Student: The target is a MaoC family dehydratase from an unclassified Chryseobacterium.

Target sequence: MVIINNFEDYKSYEGKIIGVSNWHKIDQLQITKFAHATSDLQWIHVDEERANNEGPFGSTIAHGYLLLSLIPYLWKQIADVRNVKMEINYGIENLKFGQVVPVNSEVQLEATAKTISDLRGTVKAIIQAKLIIKGEEKPAYIGDVIFLYHFY

Starting binder: GDDDDDDEDEEEEREIRRLIRRIARLARKMGLSKEFKELVRHLKGSAFSKKMKIRMLRRLLKLLQNAKSPARALRFIDNAILVIQAR

Predicted structure:
Amino acid sequence: MVIINNFEDYKSYEGKIIGVSNWHKIDQLQITKFAHATSDLQWIHVDEERANNEGPFGSTIAHGYLLLSLIPYLWKQIADVRNVKMEINYGIENLKFGQVVPVNSEVQLEATAKTISDLRGTVKAIIQAKLIIKGEEKPAYIGDVIFLYHFY
Amino acid sequence: GDDDDDDEDEEEEREIRRLIRRIARLARKMGLSKEFKELVRHLKGSAFSKKMKIRMLRRLLKLLQNAKSPARALRFIDNAILVIQAR
């Protein structure tokens, strides 16, 4: 976990990998809770028997948006951004989903500082988020997460 | 290396073509050639790695070999399309 105290600290990572999160297991309880919370109850996510017997991967799979929703949690394992008056999860750009994530897979966020800029006191961090799947060569997704900061 | 990755990619691409040919034969016998061609179109346009495509195709082959009716075979093909589209 890296510590970022100000714009200059953040800027020093521009073009570099900031770090990786711990491995996070995607279990059925989490998938099913997300399905109910979002009303995305498609059988491939929640019907274990049907997914096991008839599914194209032989198991249930995680929603792509579940995997995306984990970014704030996983990001806090990578970077401790301090002295922040305000932080805004502003947006996501260029998001592309890749591999399917079957239930009980382990995922890890790799964060790369793509662009760190200071816009008249607002620090804009464009962080490439790549979700790595344990044992797979290609990620579950790659996208650019935009955080806005005001430092003290 | 790069040479090892290139050889594996070519072997995987050959395996994908082999699996598609085998499944196409089964689908044709069941009157599902159009439906399987649609699945292949979605699979080729997907961001799945070659390994992921092989996993799906191997599973689909097994499901179709054990299908008791064309209706069940169609359901398995449609399920695969759904997963490609609805991540």

Tutor: Every structure and every shift in binding here comes from prediction, not measurement.

Student: What happens with F48→W and R87→K in the binder?

Tutor: Predicted affinity decreases. Both loop positions keep their target partners: W48 lies against F57 and V100, and K87 against F97. However, binder A47 and S49 lose their backbone hydrogen bonds to target Q99. This variant alone cannot separate the two replacements.

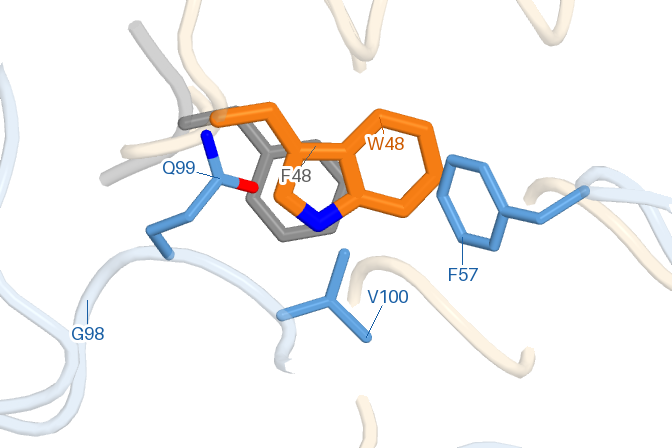
F48→W near target F57, Q99 and V100, with the old side chain gray, the new one orange and target residues blue. Here and below, any dashes link polar atoms that lie close in one sampled model; a bond that most other predictions lack is treated as absent in the text.

Student: And F48→W alone?

Tutor: Computed binding goes down again, so this replacement suffices for a loss. Tryptophan still meets target F57 and V100, but the same backbone bonds disappear, as does binder K51's salt bridge to target E137. The larger ring may displace the loop.

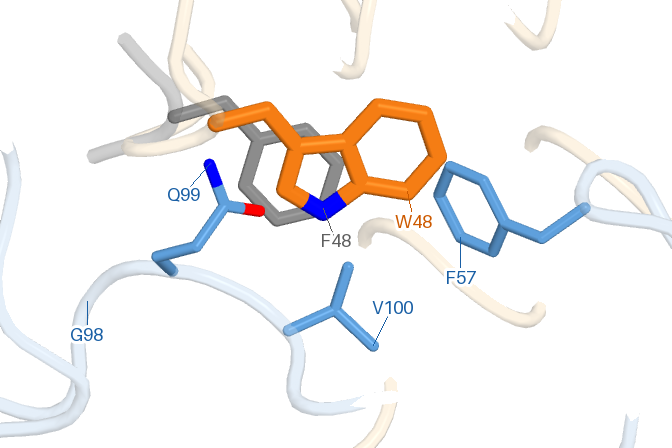
F48→W beside target F57, G98, Q99 and V100.

Student: What about F76→I with V83→A?

Tutor: The pair is predicted to be harmless but no better, so the starting design stays. In the binder's fourth helix, position 76 lets go of target E54. The small A83 keeps valine's contacts with target I44, P56 and F57 and adds W43, so losses and gains may cancel.

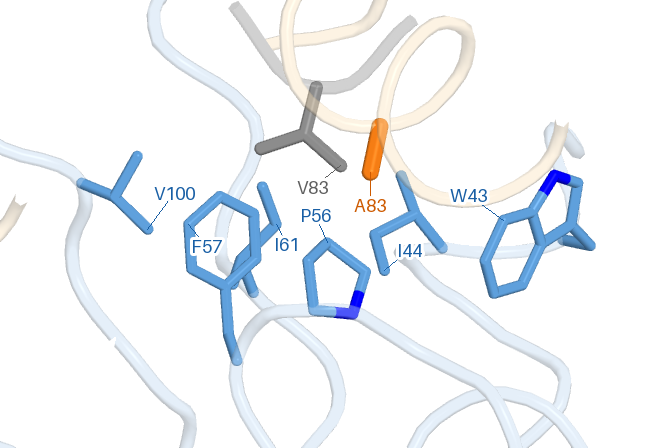
V83→A among target W43, I44, P56 and F57.

Student: How do S49→H and F76→E fare?

Tutor: Predicted affinity decreases sharply, and the binder has no reliable placement. Its S49 originally hydrogen-bonds to target Q99, while F76 rests against target E54. Histidine might crowd the loop, and glutamate might repel E54.

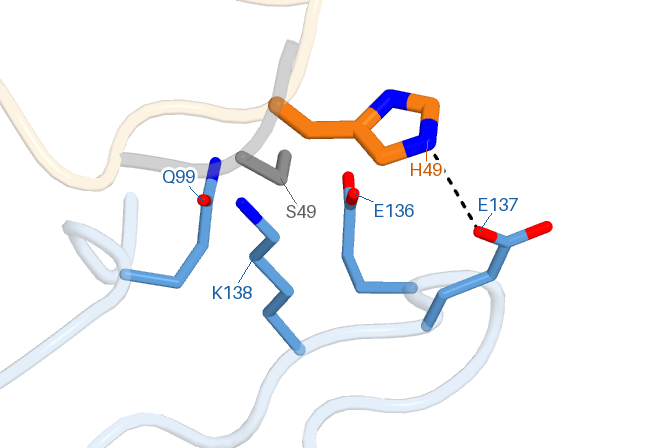
S49→H near target Q99, E137 and K138.

Student: What do F48→V and L63→M do?

Tutor: Together they are predicted to be harmful. Binder M63, in the third helix, keeps leucine's contact with target E54. V48 no longer reaches target F57 and only grazes Q99, V100 and K138. Valine may be too short, though its effect isn't isolated.

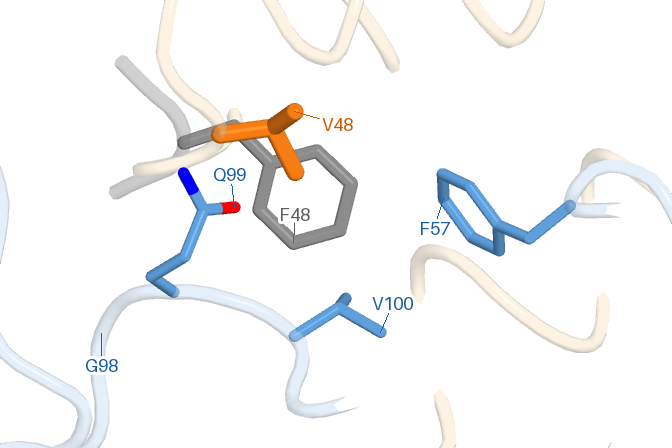
F48→V beside target F57, Q99 and V100.

Student: And M56→Y with R87→Y?

Tutor: Computed binding goes down steeply, leaving no trustworthy complex. In the starting binder, M56 fits against target P56 and F57, and R87 against F97. A rigid ring may fit poorly in place of either flexible side chain.

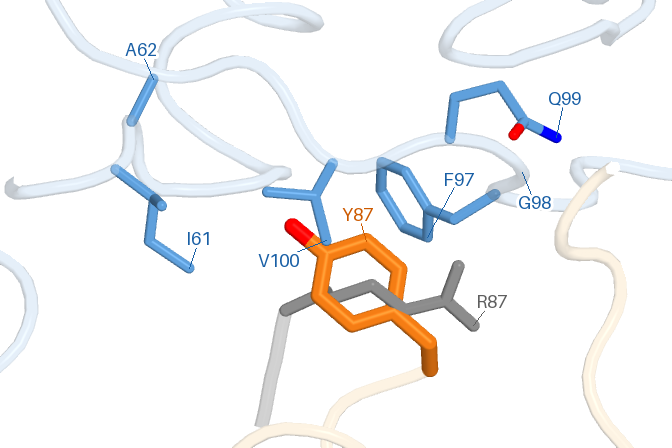
R87→Y, overlaid on the earlier design's pose, near target I61, F97 and V100.

Student: What about S49→G and R59→Y?

Tutor: Predicted affinity increases, making this the best design so far. Binder G49 gives up serine's side-chain bond to target Q99 and its contact with K138, but keeps the backbone bond. In the third helix, position 59 trades hydrogen bonds to the backbone of target N52, N53 and G55 for contact with F57 and G58. Aromatic packing, a more flexible loop or both could explain the gain. Both replacements carry forward.

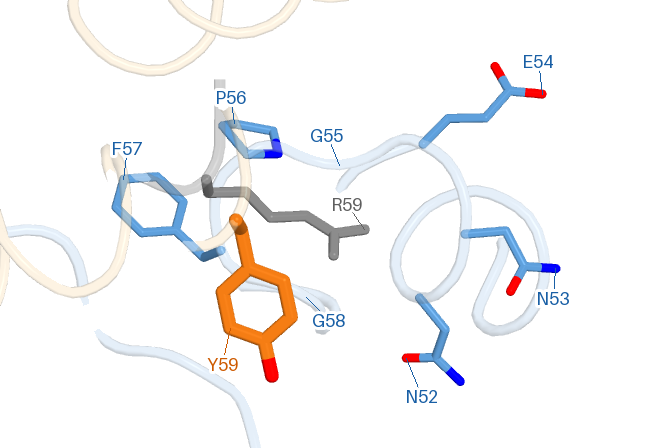
R59→Y alongside target N52, P56, F57 and G58.

Student: On that design, what does F48→I do?

Tutor: Computed binding holds about level, and the replacement isn't kept. Isoleucine touches target V100 but leaves F57 and Q99, and binder G49 loses its bond to Q99. The contacts don't explain why this costs so little.

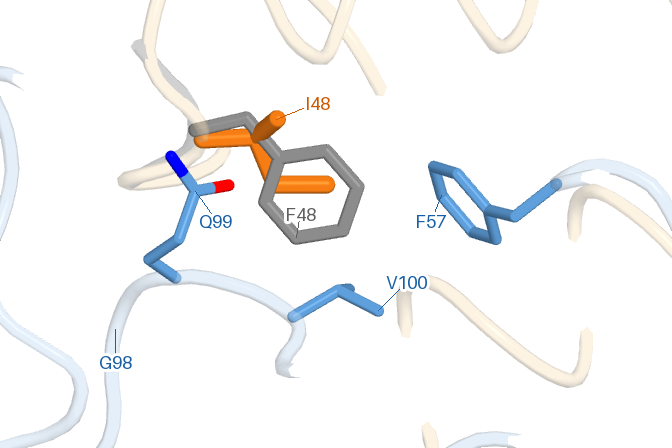
F48→I near target F57, Q99 and V100.

Student: And L63→F?

Tutor: It is predicted to be harmless, without a gain, so leucine stays. Either side chain lies against target E54. Binder F76 picks up contacts with target G55 and P56, a reminder that extra contacts need not improve a design.

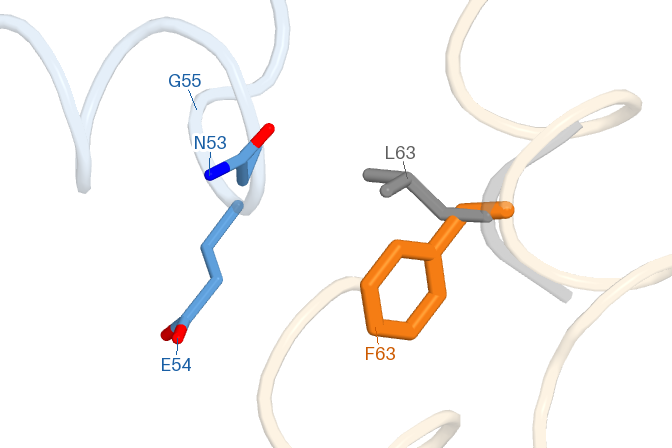
L63→F beside target N53, E54 and G55.

Student: How does M52→K fare?

Tutor: Predicted affinity decreases. From the third helix, methionine nestles among target F57, Q99, V100 and P102. Lysine gains a salt bridge to E136 and a hydrogen bond to V100's backbone, but stops packing against V100 and P102. Those bonds probably fail to repay the cost of putting a charge in a largely nonpolar site.

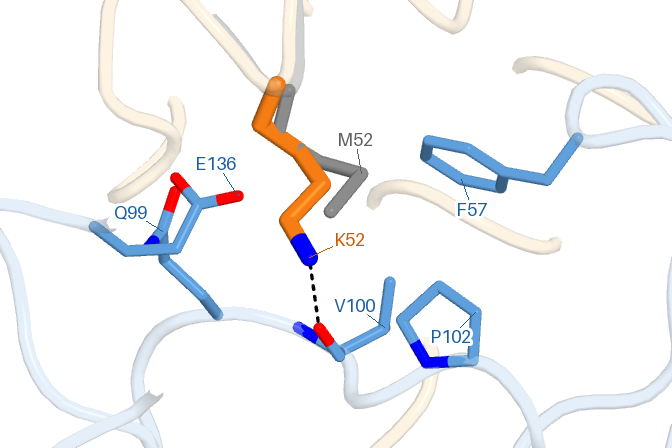
M52→K among target F57, V100, P102 and E136.

Student: What about M56→Q?

Tutor: There is little change in predicted affinity, and methionine stays. Glutamine, similarly long and flexible, preserves the contacts with target P56 and F57. Shape may matter more than polarity at this third-helix position.

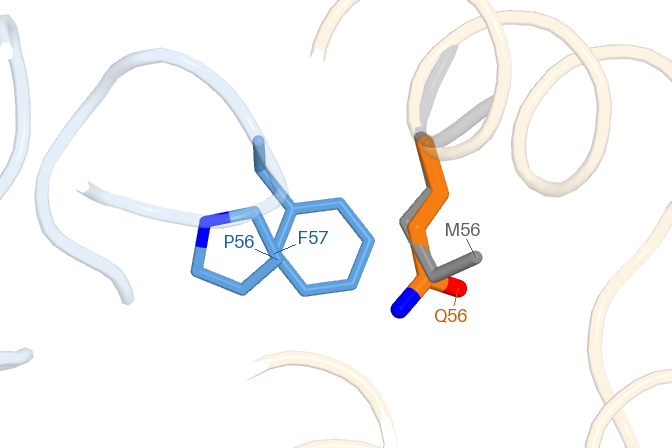
M56→Q against target P56 and F57.

Student: What comes of D9→N with F48→R?

Tutor: The pair is predicted to be very harmful, with no dependable bound arrangement. Asparagine removes a first-helix negative charge near target E137, which seems benign. Arginine puts a charge where phenylalanine meets target F57 and V100, making it the likelier, though unproven, cause.

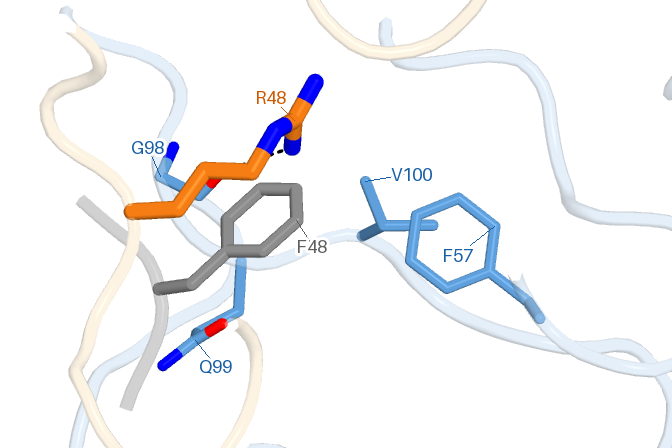
F48→R near target F57, Q99 and V100.

Student: And F76→E by itself?

Tutor: Computed binding goes down sharply, and the binder's placement becomes uncertain. Since isoleucine is tolerated here in an earlier pair, repulsion from target E54 is a more plausible explanation than loss of the ring.

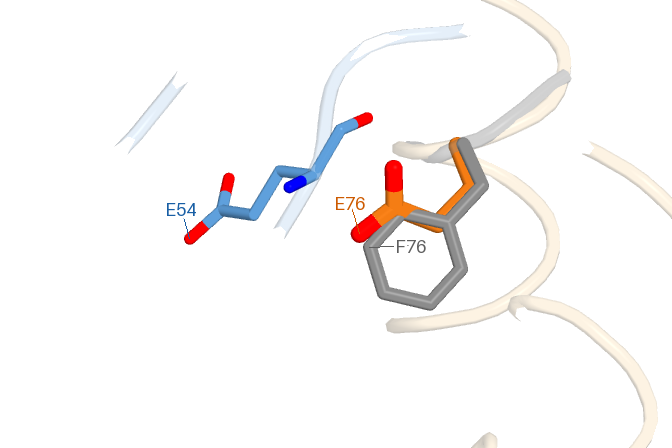
F76→E, overlaid on the earlier design's pose, beside target E54.

Student: What about G49→K with M56→F?

Tutor: Predicted affinity decreases greatly, with no credible complex to inspect. Lysine might strain the binder loop beside target Q99, or phenylalanine might crowd target P56 and F57. Both variants with a ring at 56 fare badly, but each includes another replacement.

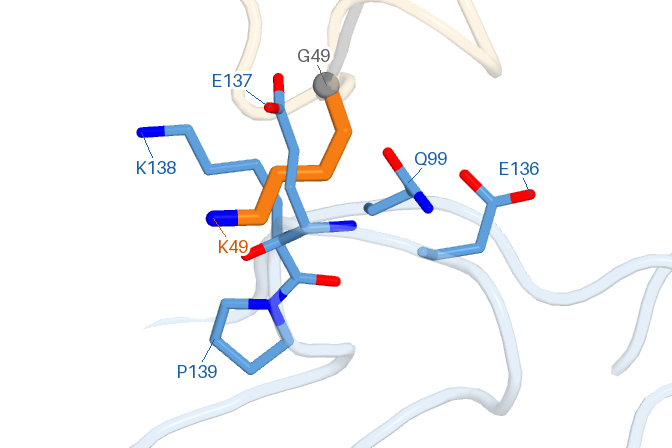
G49→K near target Q99, E137 and K138.

Student: What does F48→W do on the best design so far?

Tutor: Here computed binding goes up, and the replacement is kept. Tryptophan retains the contacts with target F57, Q99 and V100. Binder M52, R55 and Y59 gain packing against target E136, F57 and P56 respectively, although R55 loses hydrogen bonds. The same replacement is predicted to be harmful in the starting design, so G49, Y59 or both change its effect. Perhaps glycine lets the loop accommodate the larger ring.

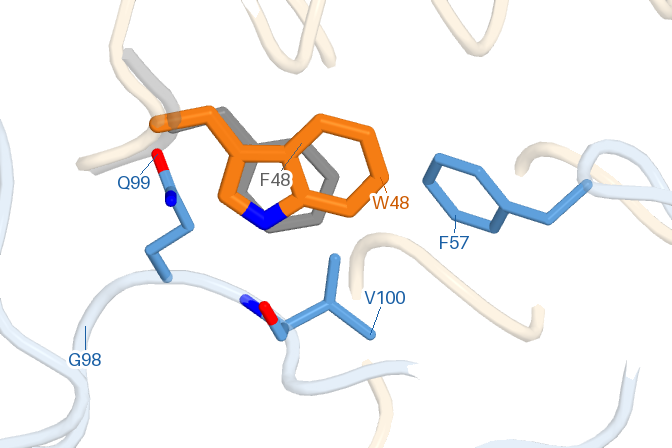
F48→W beside target F57, Q99 and V100.

Student: And I23→S with R72→Q?

Tutor: The pair is predicted to be helpful and carries forward. These binder positions, in the first and fourth helices, make no persistent target contact before or after, so contacts don't explain the gain.

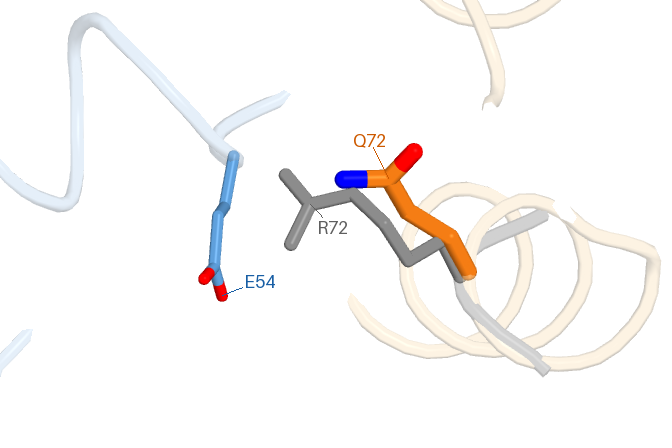
R72→Q shown with target E54.

Student: Which design is best overall?

Tutor: The one combining I23→S, F48→W, S49→G, R59→Y and R72→Q. Its predicted affinity is far above the starting design's, and its interface is modelled with confidence.

Final binder: GDDDDDDEDEEEEREIRRLIRRSARLARKMGLSKEFKELVRHLKGSAWGKKMKIRMLRYLLKLLQNAKSPAQALRFIDNAILVIQAR

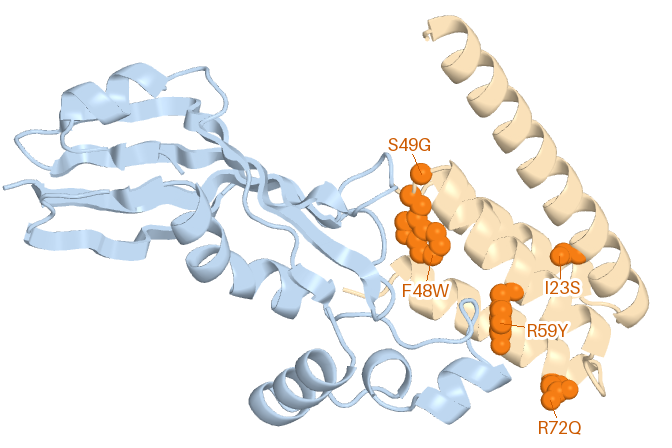
The final complex, with the target pale blue, the binder pale orange and side chains differing from the start as orange spheres.

Student: What does this target want from a binder?

Tutor: The predictions favor covering the nonpolar patch around target P56, F57, V100 and P102. On the binder, that means methionine at 52, a flexible methionine or glutamine at 56, and tyrosine at 59 paired with glycine at 49, whose backbone bonds to target Q99. Position 48 suits a sizeable hydrophobic residue, with tryptophan favored only once that pair is present. A compact nonpolar residue at 83 covers the patch from the fourth helix.

They disfavor lysine at binder position 52 and glutamate at 76, beside target E54. Less certainly, because the evidence comes from paired replacements, they argue against valine or arginine at 48, large side chains at 49 and aromatic rings at 56.